Scientist: What is the target?

Colleague: Bacterial D,D-heptose 1,7-bisphosphate phosphatase. We're looking at a 65-residue minibinder against it.

Scientist: Here is the target sequence: MKRPVVFLDRDGTINEEVGYLNHLSRFRLLPRAAEGIRLLKEAGFAVVVITNQSGIARGFFPKTLVEEVHALMQELLAREGATLDGIYYCPHHPDEGCYCRKPRPGLVERAAQELGLDLCRAYVVGDRFTDLQLAKNINAKGVLVLTGYGRGEHLYYLPRLGLKPDLVAEDLFEAAQKIISHENLNR

And the starting binder: MKITKEEFLYLFTRFNKDYEGYKLDEKAVQYNIKQIIKLFPELTEEELRELYEKYYEEIKKIMGV

The predicted pose of the binder on its target:
């Protein structure tokens, strides 16, 4: 009844990591991101974006820019036959202590309730330790992509944290392939 | 050596992004050093500041400042 789900980070996983993305012209899909999303959707997963956007609270860009970026993202994905089931973001400064900023689970919990998601069959995909910690916090599988910050996180940060991804992939497309294979073997 | 050049450059610039994005001021430097000490407790703030000074131009290049 409830759908299995893949939670995706945005920057460095779906689109190029550019720091604080403060203009639409800086948004660019990573080469195989749309194809990866399409594979997950075809395999029966809900695909939901969870992203921290503290640039809003920091005053680097308005909330309306983030919404325009998400509209552009959906348009570009749709051109390649890929769709998202939801997009959720945290607008807060890290110092505000909110429940929604990753690795806290607030956005995942909201998405699961609103979309009818099976968190027992969940994966979190991202390029930073935060996404792996989120996966751990919700008892999901953590998938590290080596795009964006992922290669440096894998080499220099994750080992020092003792935080091991369940799967490692070169990009979102390979992550999708590994998730589908992993889910089939565990069913 | 308790921290390699590659580890230091990655962690310093990565923590800087978490704190102030690409702004490299004294508060950001101090924050970055404190985060690295959590991972390498045998290092001192003085040692990490010396590494920052040694690799300053490379850090600026990585951060685009």
């Amino acid at each position: 009844m409830k759908r299995p789900v893949v939670f995706l980070d945005r920057d460095g996983t779906i689109n190029e990591e550019v720091g604080y993305l403060n203009h639409l012209s800086r948004f660019r899909l990573l080469p195989r991101a749309a194809e990866g999303i399409r594979l997950l959707k075809e395999a029966g997963f809900a695909v939901v974006v969870i992203t921290n956007q503290s640039g809003i609270a920091r005053g680097f860009f308005p909330k309306t820019l983030v919404e325009e970026v998400h509209a552009l993202m959906q348009e570009l994905l749709a051109r390649e036959g890929a769709t998202l089931d939801g997009i959720y973001y945290c607008p807060h400064h890290p110092d505000e202590g909110c429940y929604c900023r990753k690795p806290r689970p607030g956005l995942v919990e909201r998405a699961a309730q609103e979309l009818g998601l099976d968190l027992c069959r969940a994966y979190v995909v991202g390029d930073r330790f935060t996404d792996l910690q989120l996966a751990k916090n919700i008892n999901a599988k953590g998938v590290l992509v080596l795009t964006g910050y992922g290669r440096g996180e894998h080499l220099y940060y994750l080992p020092r944290l003792g935080l091991k991804p369940d799967l490692v992939a070169e990009d979102l497309f390979e992550a999708a392939q590994k998730i589908i294979s992993h889910e089939n073997l565990n069913r | 050596m308790k921290i390699t050049k590659e580890e230091f450059l990655y962690l310093f610039t990565r923590f800087n992004k978490d704190y102030e994005g690409y702004k490299l001021d004294e508060k950001a430097v101090q924050y970055n050093i404190k985060q690295i000490i959590k991972l390498f407790p045998e290092l001192t703030e003085e040692e990490l500041r010396e590494l920052y000074e040694k690799y300053y131009e490379e850090i600026k290049k990585i951060m685009g400042v």

Where is the site?

Colleague: It centers on a helical stretch of the target bearing Tyr149, Gly152, Glu153, Tyr156, Tyr157, Arg160 and Leu161, with Arg58 and Arg128 also within reach. The binder's first helix supplies most contacts. Structures and outcomes here all come from computer prediction, not measurement. Each round is compared with the parent, the best design so far.

Scientist: Do Glu7Ala, Tyr10Asp and Phe40Trp strengthen binding?

Colleague: No, predicted binding gets much weaker, with no reliable placement of the binder. In the parent, Tyr10 lies against the target's Tyr149, Gly152, Glu153 and Tyr156, and hydrogen-bonds there too. Aspartate would remove the ring and put negative charge near Glu153. That's a plausible cause, though the other swaps also alter contact residues.

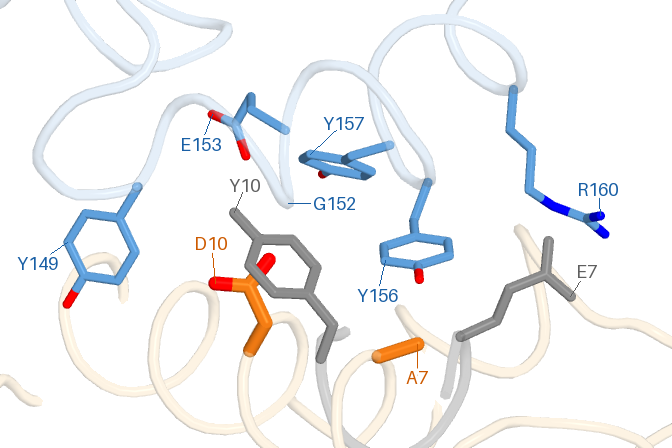
Tyr10Asp and Glu7Ala near target Glu153, Tyr156 and Arg160, with old side chains gray, new ones orange and target residues blue. Here and below, any dashes link polar atoms that lie close in one sampled model; a bond that most other predictions lack is treated as absent in the text.

Scientist: Are Tyr10Leu, Leu11Lys and Phe40Ala something I'd regret ordering?

Colleague: Probably; predicted binding gets far worse, and the pose is uncertain. The binder's Leu11 rests on target Tyr157, and its Phe40 on target Arg160. Burying a lysine and trimming away the rings at 10 and 40 could each spoil that packing.

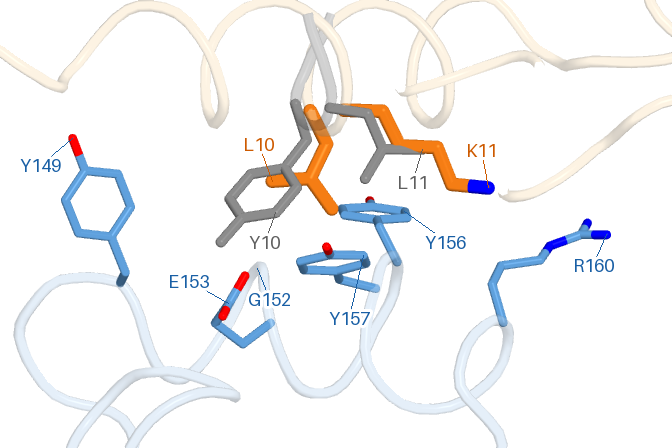
Tyr10Leu and Leu11Lys, overlaid on the parent's pose, near target Glu153, Tyr156 and Tyr157.

Scientist: True or false: Leu11Ile, Lys17Arg and Phe40Tyr change binding very little.

Colleague: False; predicted binding deteriorates sharply, leaving no dependable pose. The binder's Lys17 only grazes target Tyr20 and Tyr149. Extra branching near the backbone at 11, or a hydroxyl at 40, might fit poorly, but the contacts don't settle it.

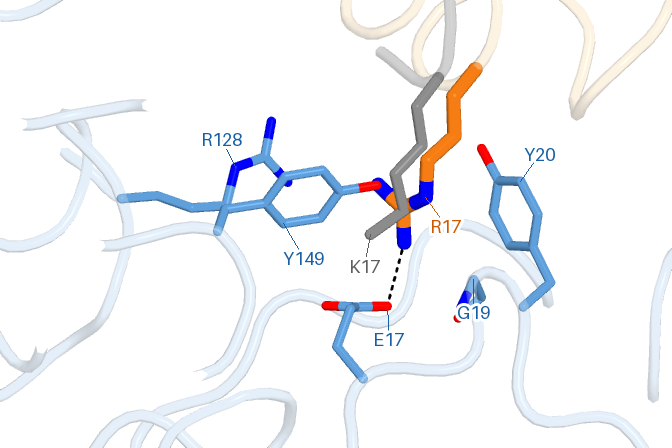
Lys17Arg near target Tyr20, Arg128 and Tyr149.

Scientist: Is binding preserved, improved or reduced following Glu7Ala, Glu20Ser and Leu39Val?

Colleague: Improved, in the prediction, so this becomes the parent. The binder's Val39 keeps leucine's contacts with target Tyr157 and Arg160, adding packing on Leu161 and a backbone hydrogen bond to Arg160. Binder Ala7 still touches target Tyr156 but gives up the salt bridge to Arg160, which now pairs with binder Glu42. Our Ser20 just brushes the target. Perhaps the smaller valine lets this end settle closer, though no swap is isolated.

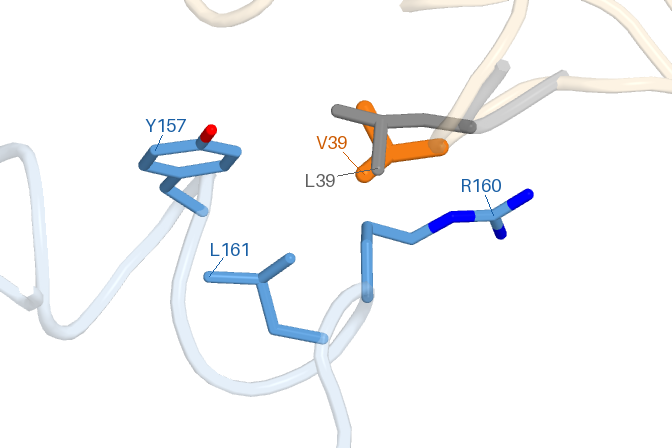
Leu39Val beside target Tyr157, Arg160 and Leu161.

Scientist: What happens if we go with Glu6Asp, Tyr22Gln and Phe40Lys?

Colleague: Predicted binding gets much weaker, with no trustworthy pose. Lysine at 40 would replace a ring against target Arg160 with a like charge. The other swaps alter binder Glu6, which leans on target Tyr156, and binder Tyr22, which hydrogen-bonds to the backbone of target Val18.

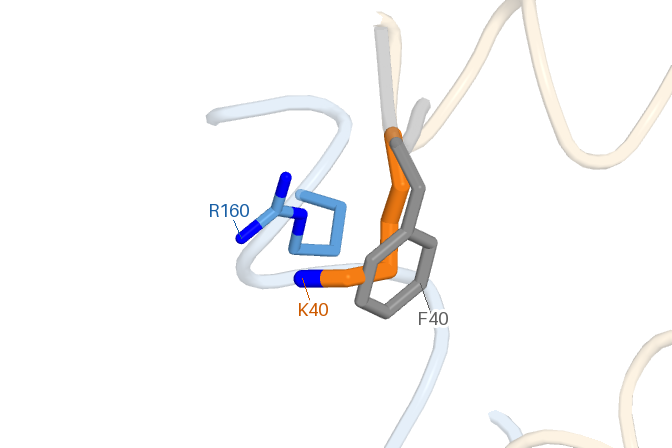
Phe40Lys, overlaid on the parent's pose, beside target Arg160.

Scientist: Do Leu11Ile, Phe15Leu and Val39Ile strengthen binding?

Colleague: No, predicted binding falls a long way. The binder's Ile11 and Ile39 keep their predecessors' contacts, but its Leu15 hardly reaches target Tyr157, where phenylalanine packed. Our Tyr10 also loses its packing and hydrogen bond with target Tyr149, and our Tyr22 trades its hydrogen bond for packing on target Tyr20. Losing the ring at 15 may shift the helix.

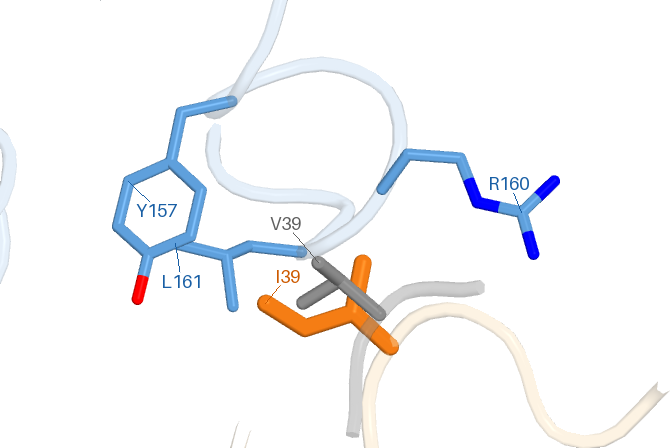
Val39Ile beside target Tyr157, Arg160 and Leu161.

Scientist: Would I regret ordering Glu6Tyr, Ser20Trp and Val39Tyr?

Colleague: Probably; predicted binding is far worse, and the binder finds no convincing position. All three introduce large rings. The binder's Val39 already sits against target Tyr157, Arg160 and Leu161, so crowding there is one possibility.

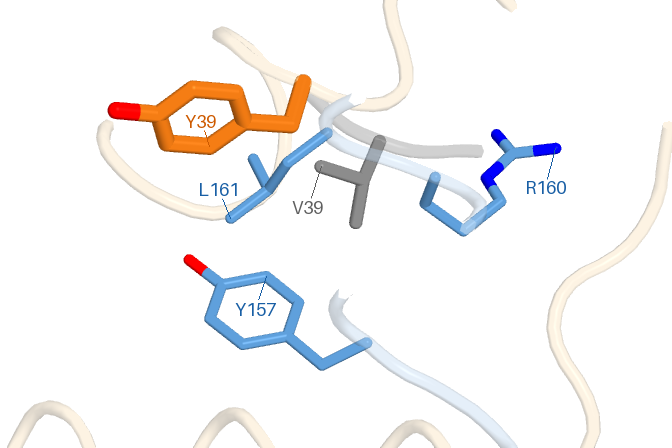
Val39Tyr near target Tyr157, Arg160 and Leu161.

Scientist: True or false: Glu6Ile, Tyr10Ser and Ser20Pro make little difference.

Colleague: False; predicted binding deteriorates badly, and the placement is unreliable. Serine keeps a hydroxyl at 10, but is probably too short to reach target Glu153 or cover Tyr156. Proline at 20 may also disturb the binder's helix.

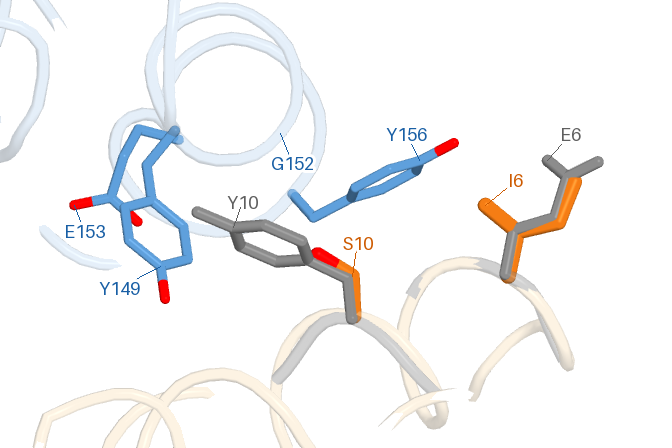
Tyr10Ser and Glu6Ile, overlaid on the parent's pose, near target Tyr149, Glu153 and Tyr156.

Scientist: Is binding preserved, improved or reduced with Lys17Arg, Gln35Glu and Leu43Asn?

Colleague: Improved, by prediction, and all three carry forward. The binder's Arg17 keeps lysine's backbone hydrogen bond to target Tyr20 and adds a hydrogen bond to Tyr149, perhaps through its longer reach. Binder positions 35 and 43 make no consistent target contact before or after, but could help indirectly. Lys17Arg was also in round three, so that drop may have come from its companions.

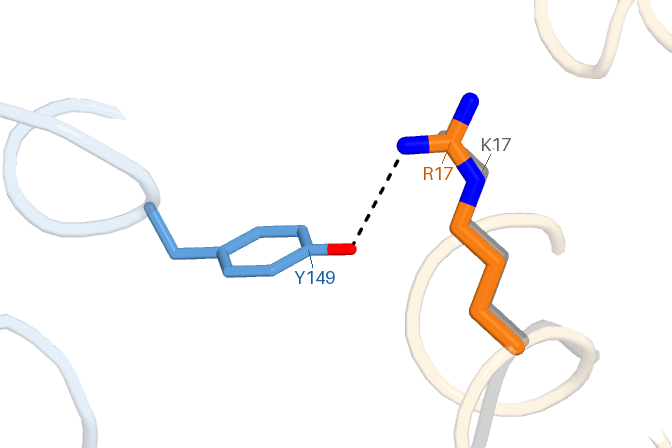
Lys17Arg beside target Tyr149.

Scientist: What happens with Arg17Met, Val39Thr and Phe40Met?

Colleague: Predicted binding gets weaker. The binder's Met17 packs against target Gly19 and Tyr20 but loses the hydrogen bond to Tyr149. Our more polar Thr39 keeps the backbone bond to target Arg160 and touches Leu161, yet no longer packs on Tyr157 or Arg160. Our Met40 still meets Arg160. The losses at 17 or 39 could explain it.

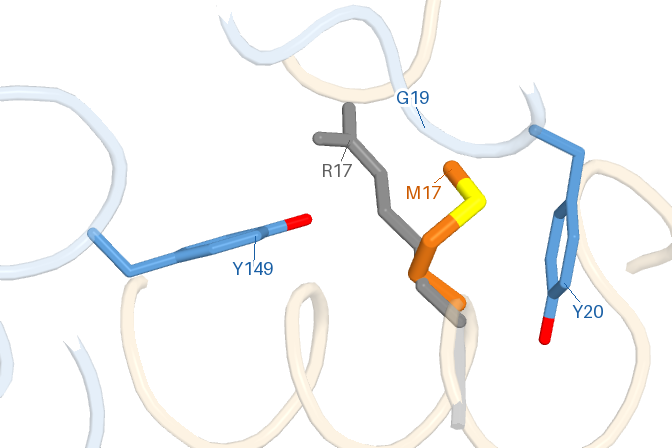
Arg17Met near target Gly19, Tyr20 and Tyr149.

Scientist: Do Arg14Lys, Arg17Leu and Phe40Leu strengthen binding?

Colleague: No, predicted binding is much weaker. The binder's Lys14 keeps arginine's salt bridge to target Glu153, but loses Tyr149 and packs against the like-charged Arg128. Our Leu17 can't hydrogen-bond to Tyr149 either. Our Leu40 still touches target Arg160, but the bridge from our Glu42 disappears. Those losses seem to outweigh new contacts from binder Tyr22.

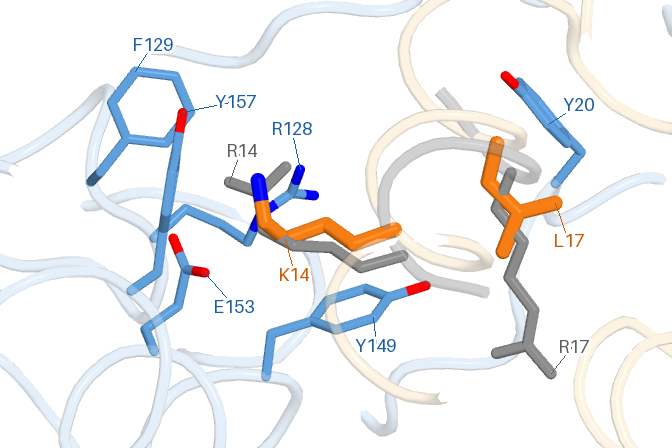
Arg14Lys and Arg17Leu near target Arg128, Tyr149 and Glu153.

Scientist: Are Tyr10Lys, Arg14Trp and Arg17Glu an order I'd regret?

Colleague: Probably; predicted binding gets far worse, without a credible pose. Lysine at 10 might seem a partner for target Glu153, but it lacks the flat packing surface, and tryptophan at 14 can't replace the existing salt bridge. The charge reversal at 17 may contribute too.

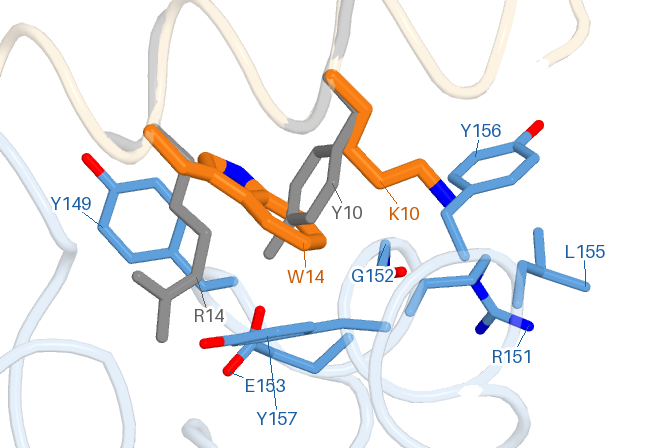
Arg14Trp and Tyr10Lys, overlaid on the parent's pose, near target Tyr149, Glu153 and Tyr157.

Scientist: True or false: Met1Ala, Glu6Pro and Tyr10Gly leave binding much as it is.

Colleague: False; predicted binding deteriorates steeply, and no clear pose emerges. The binder's Met1 only skims target Arg160. Glycine at 10 removes a whole contact side chain, and both it and proline can destabilize a helix, so those are likelier causes.

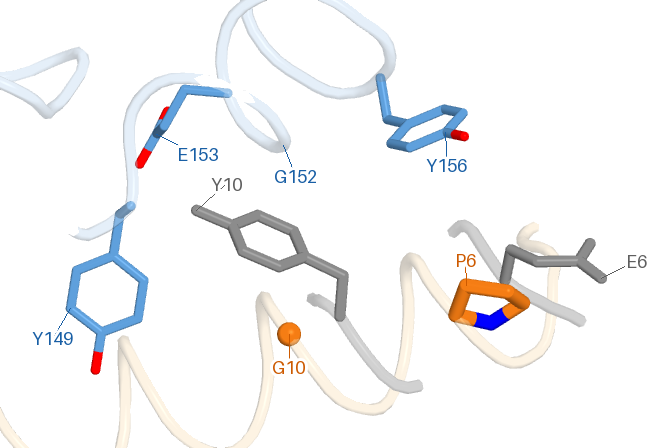
Tyr10Gly and Glu6Pro near target Gly152, Glu153 and Tyr156.

Scientist: Is binding preserved, improved or reduced following Asn16Val, Tyr19Glu and Asn32Ala?

Colleague: Improved, according to the prediction, making this the parent. The binder's Glu19 keeps tyrosine's backbone hydrogen bond to target Arg58 and adds a salt bridge with it, although our Arg17 loses its backbone bond to target Tyr20. The charge pairing is an appealing explanation. Binder positions 16 and 32 have no lasting target contact either way, but might support the fold.

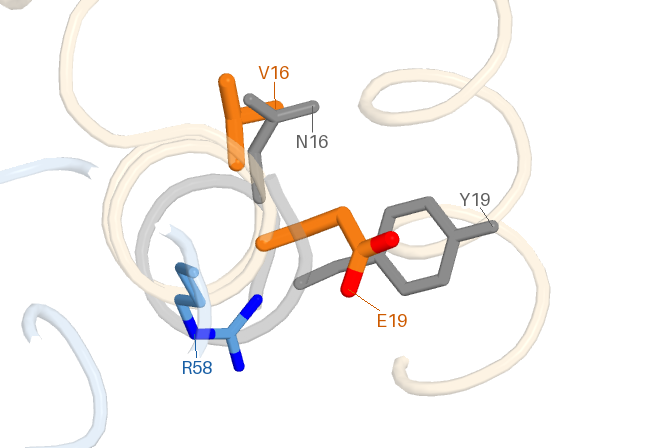
Tyr19Glu and Asn16Val, shown with target Arg58.

Scientist: What happens if we choose Glu6Leu, Tyr10Arg and Phe40Ile?

Colleague: Predicted binding gets much weaker, and the pose is in doubt. Arginine at 10 could pair with target Glu153, but our Arg14 already does. Losing the ring over target Gly152 and Tyr156 may matter more, as may losing the one against Arg160.

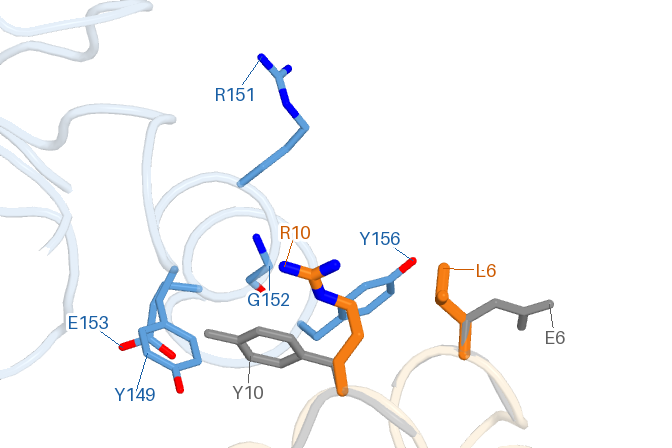
Tyr10Arg and Glu6Leu, overlaid on the parent's pose, near target Gly152, Glu153 and Tyr156.

Scientist: Do Glu6Leu, Tyr10Thr and Val39Glu strengthen binding?

Colleague: No, predicted binding drops heavily, with no secure placement. Threonine is probably too small to cover tyrosine's footprint. Glutamate at 39 might attract target Arg160, but would put a charge where valine packs against Tyr157 and Leu161.

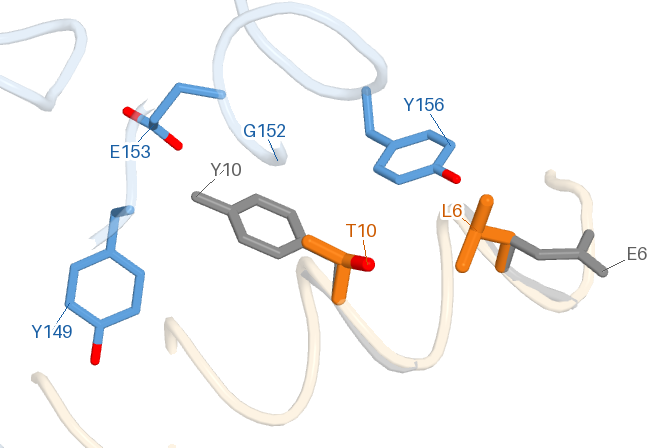
Tyr10Thr and Glu6Leu, overlaid on the parent's pose, near target Tyr149, Glu153 and Tyr156.

Scientist: Would I regret Ala7Glu, Arg14Lys and Arg17Phe?

Colleague: Probably; predicted binding gets far worse. The binder's Glu7 regains its salt bridge to target Arg160, but our Glu42 and Val39 lose their salt bridge and backbone bond to it. Our Lys14 keeps arginine's contacts, and Phe17 touches as lightly as Arg17 does in this parent. Competition for Arg160 is a possible cause, though lysine may simply fit less well.

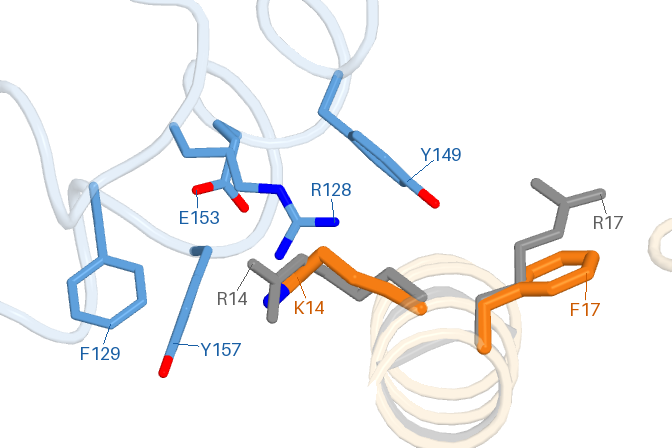
Arg14Lys and Arg17Phe near target Arg128, Tyr149 and Glu153.

Scientist: True or false: Tyr10Phe, Arg17Gly and Glu19Asp change binding very little.

Colleague: False; predicted binding deteriorates. The binder's Phe10 keeps tyrosine's packing but loses the hydrogen bonds to target Glu153 and the backbone of Tyr149 and Glu153. Our shorter Asp19 keeps its backbone bond to target Arg58 but loses the salt bridge, and our Gly17 scarcely touches anything. Either polar loss could matter. This is the only replacement at 10 to retain a clear pose, suggesting the ring helps seat the binder.

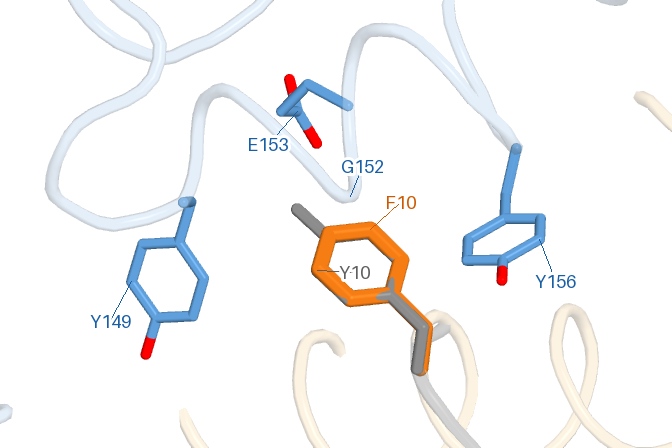
Tyr10Phe against target Tyr149, Gly152, Glu153 and Tyr156.

Scientist: Which design comes out best?

Colleague: The one from round fourteen, carrying Glu7Ala, Asn16Val, Lys17Arg, Tyr19Glu, Glu20Ser, Asn32Ala, Gln35Glu, Leu39Val and Leu43Asn. It is predicted to bind far better than the start, with a confidently modelled interface.

Its sequence is: MKITKEAFLYLFTRFVRDESGYKLDEKAVQYAIKEIIKVFPENTEEELRELYEKYYEEIKKIMGV

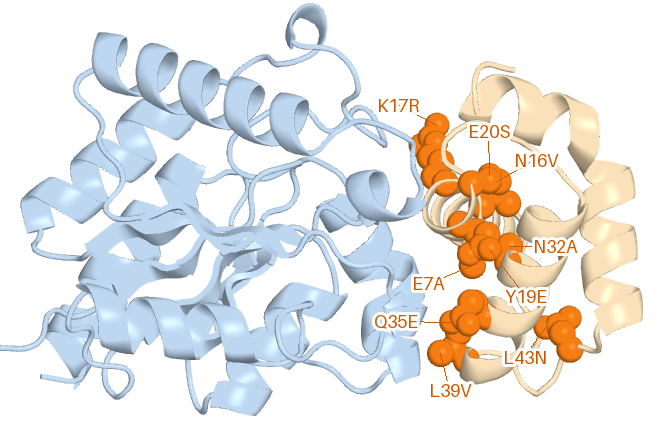
The final complex, with the target pale blue, the binder pale orange and side chains that differ from the start as orange spheres.

Scientist: So what does this target want from a binder?

Colleague: Bearing in mind that the swaps came in groups, the predictions favor tyrosine at binder position 10, its ring covering target Tyr149, Gly152, Glu153 and Tyr156 and its hydroxyl hydrogen-bonding. Target Tyr157 suits hydrophobic partners, our Leu11 and Phe15, while Tyr156 meets our Glu6 and Ala7. Around target Arg160, they favor compact Val39, aromatic Phe40 and acidic Glu42 on the binder.

They also favor matched charges: binder Arg14 with target Glu153, binder Asp18 with target Arg128, and binder Glu19 with target Arg58. Arginine is the preferred choice at binder 17, though its final contact is light.

They argue against removing the rings at 10, 15 or 40, putting bulky or polar side chains at 39, shortening the charged ones at 14 or 19, and placing proline or glycine in the first helix.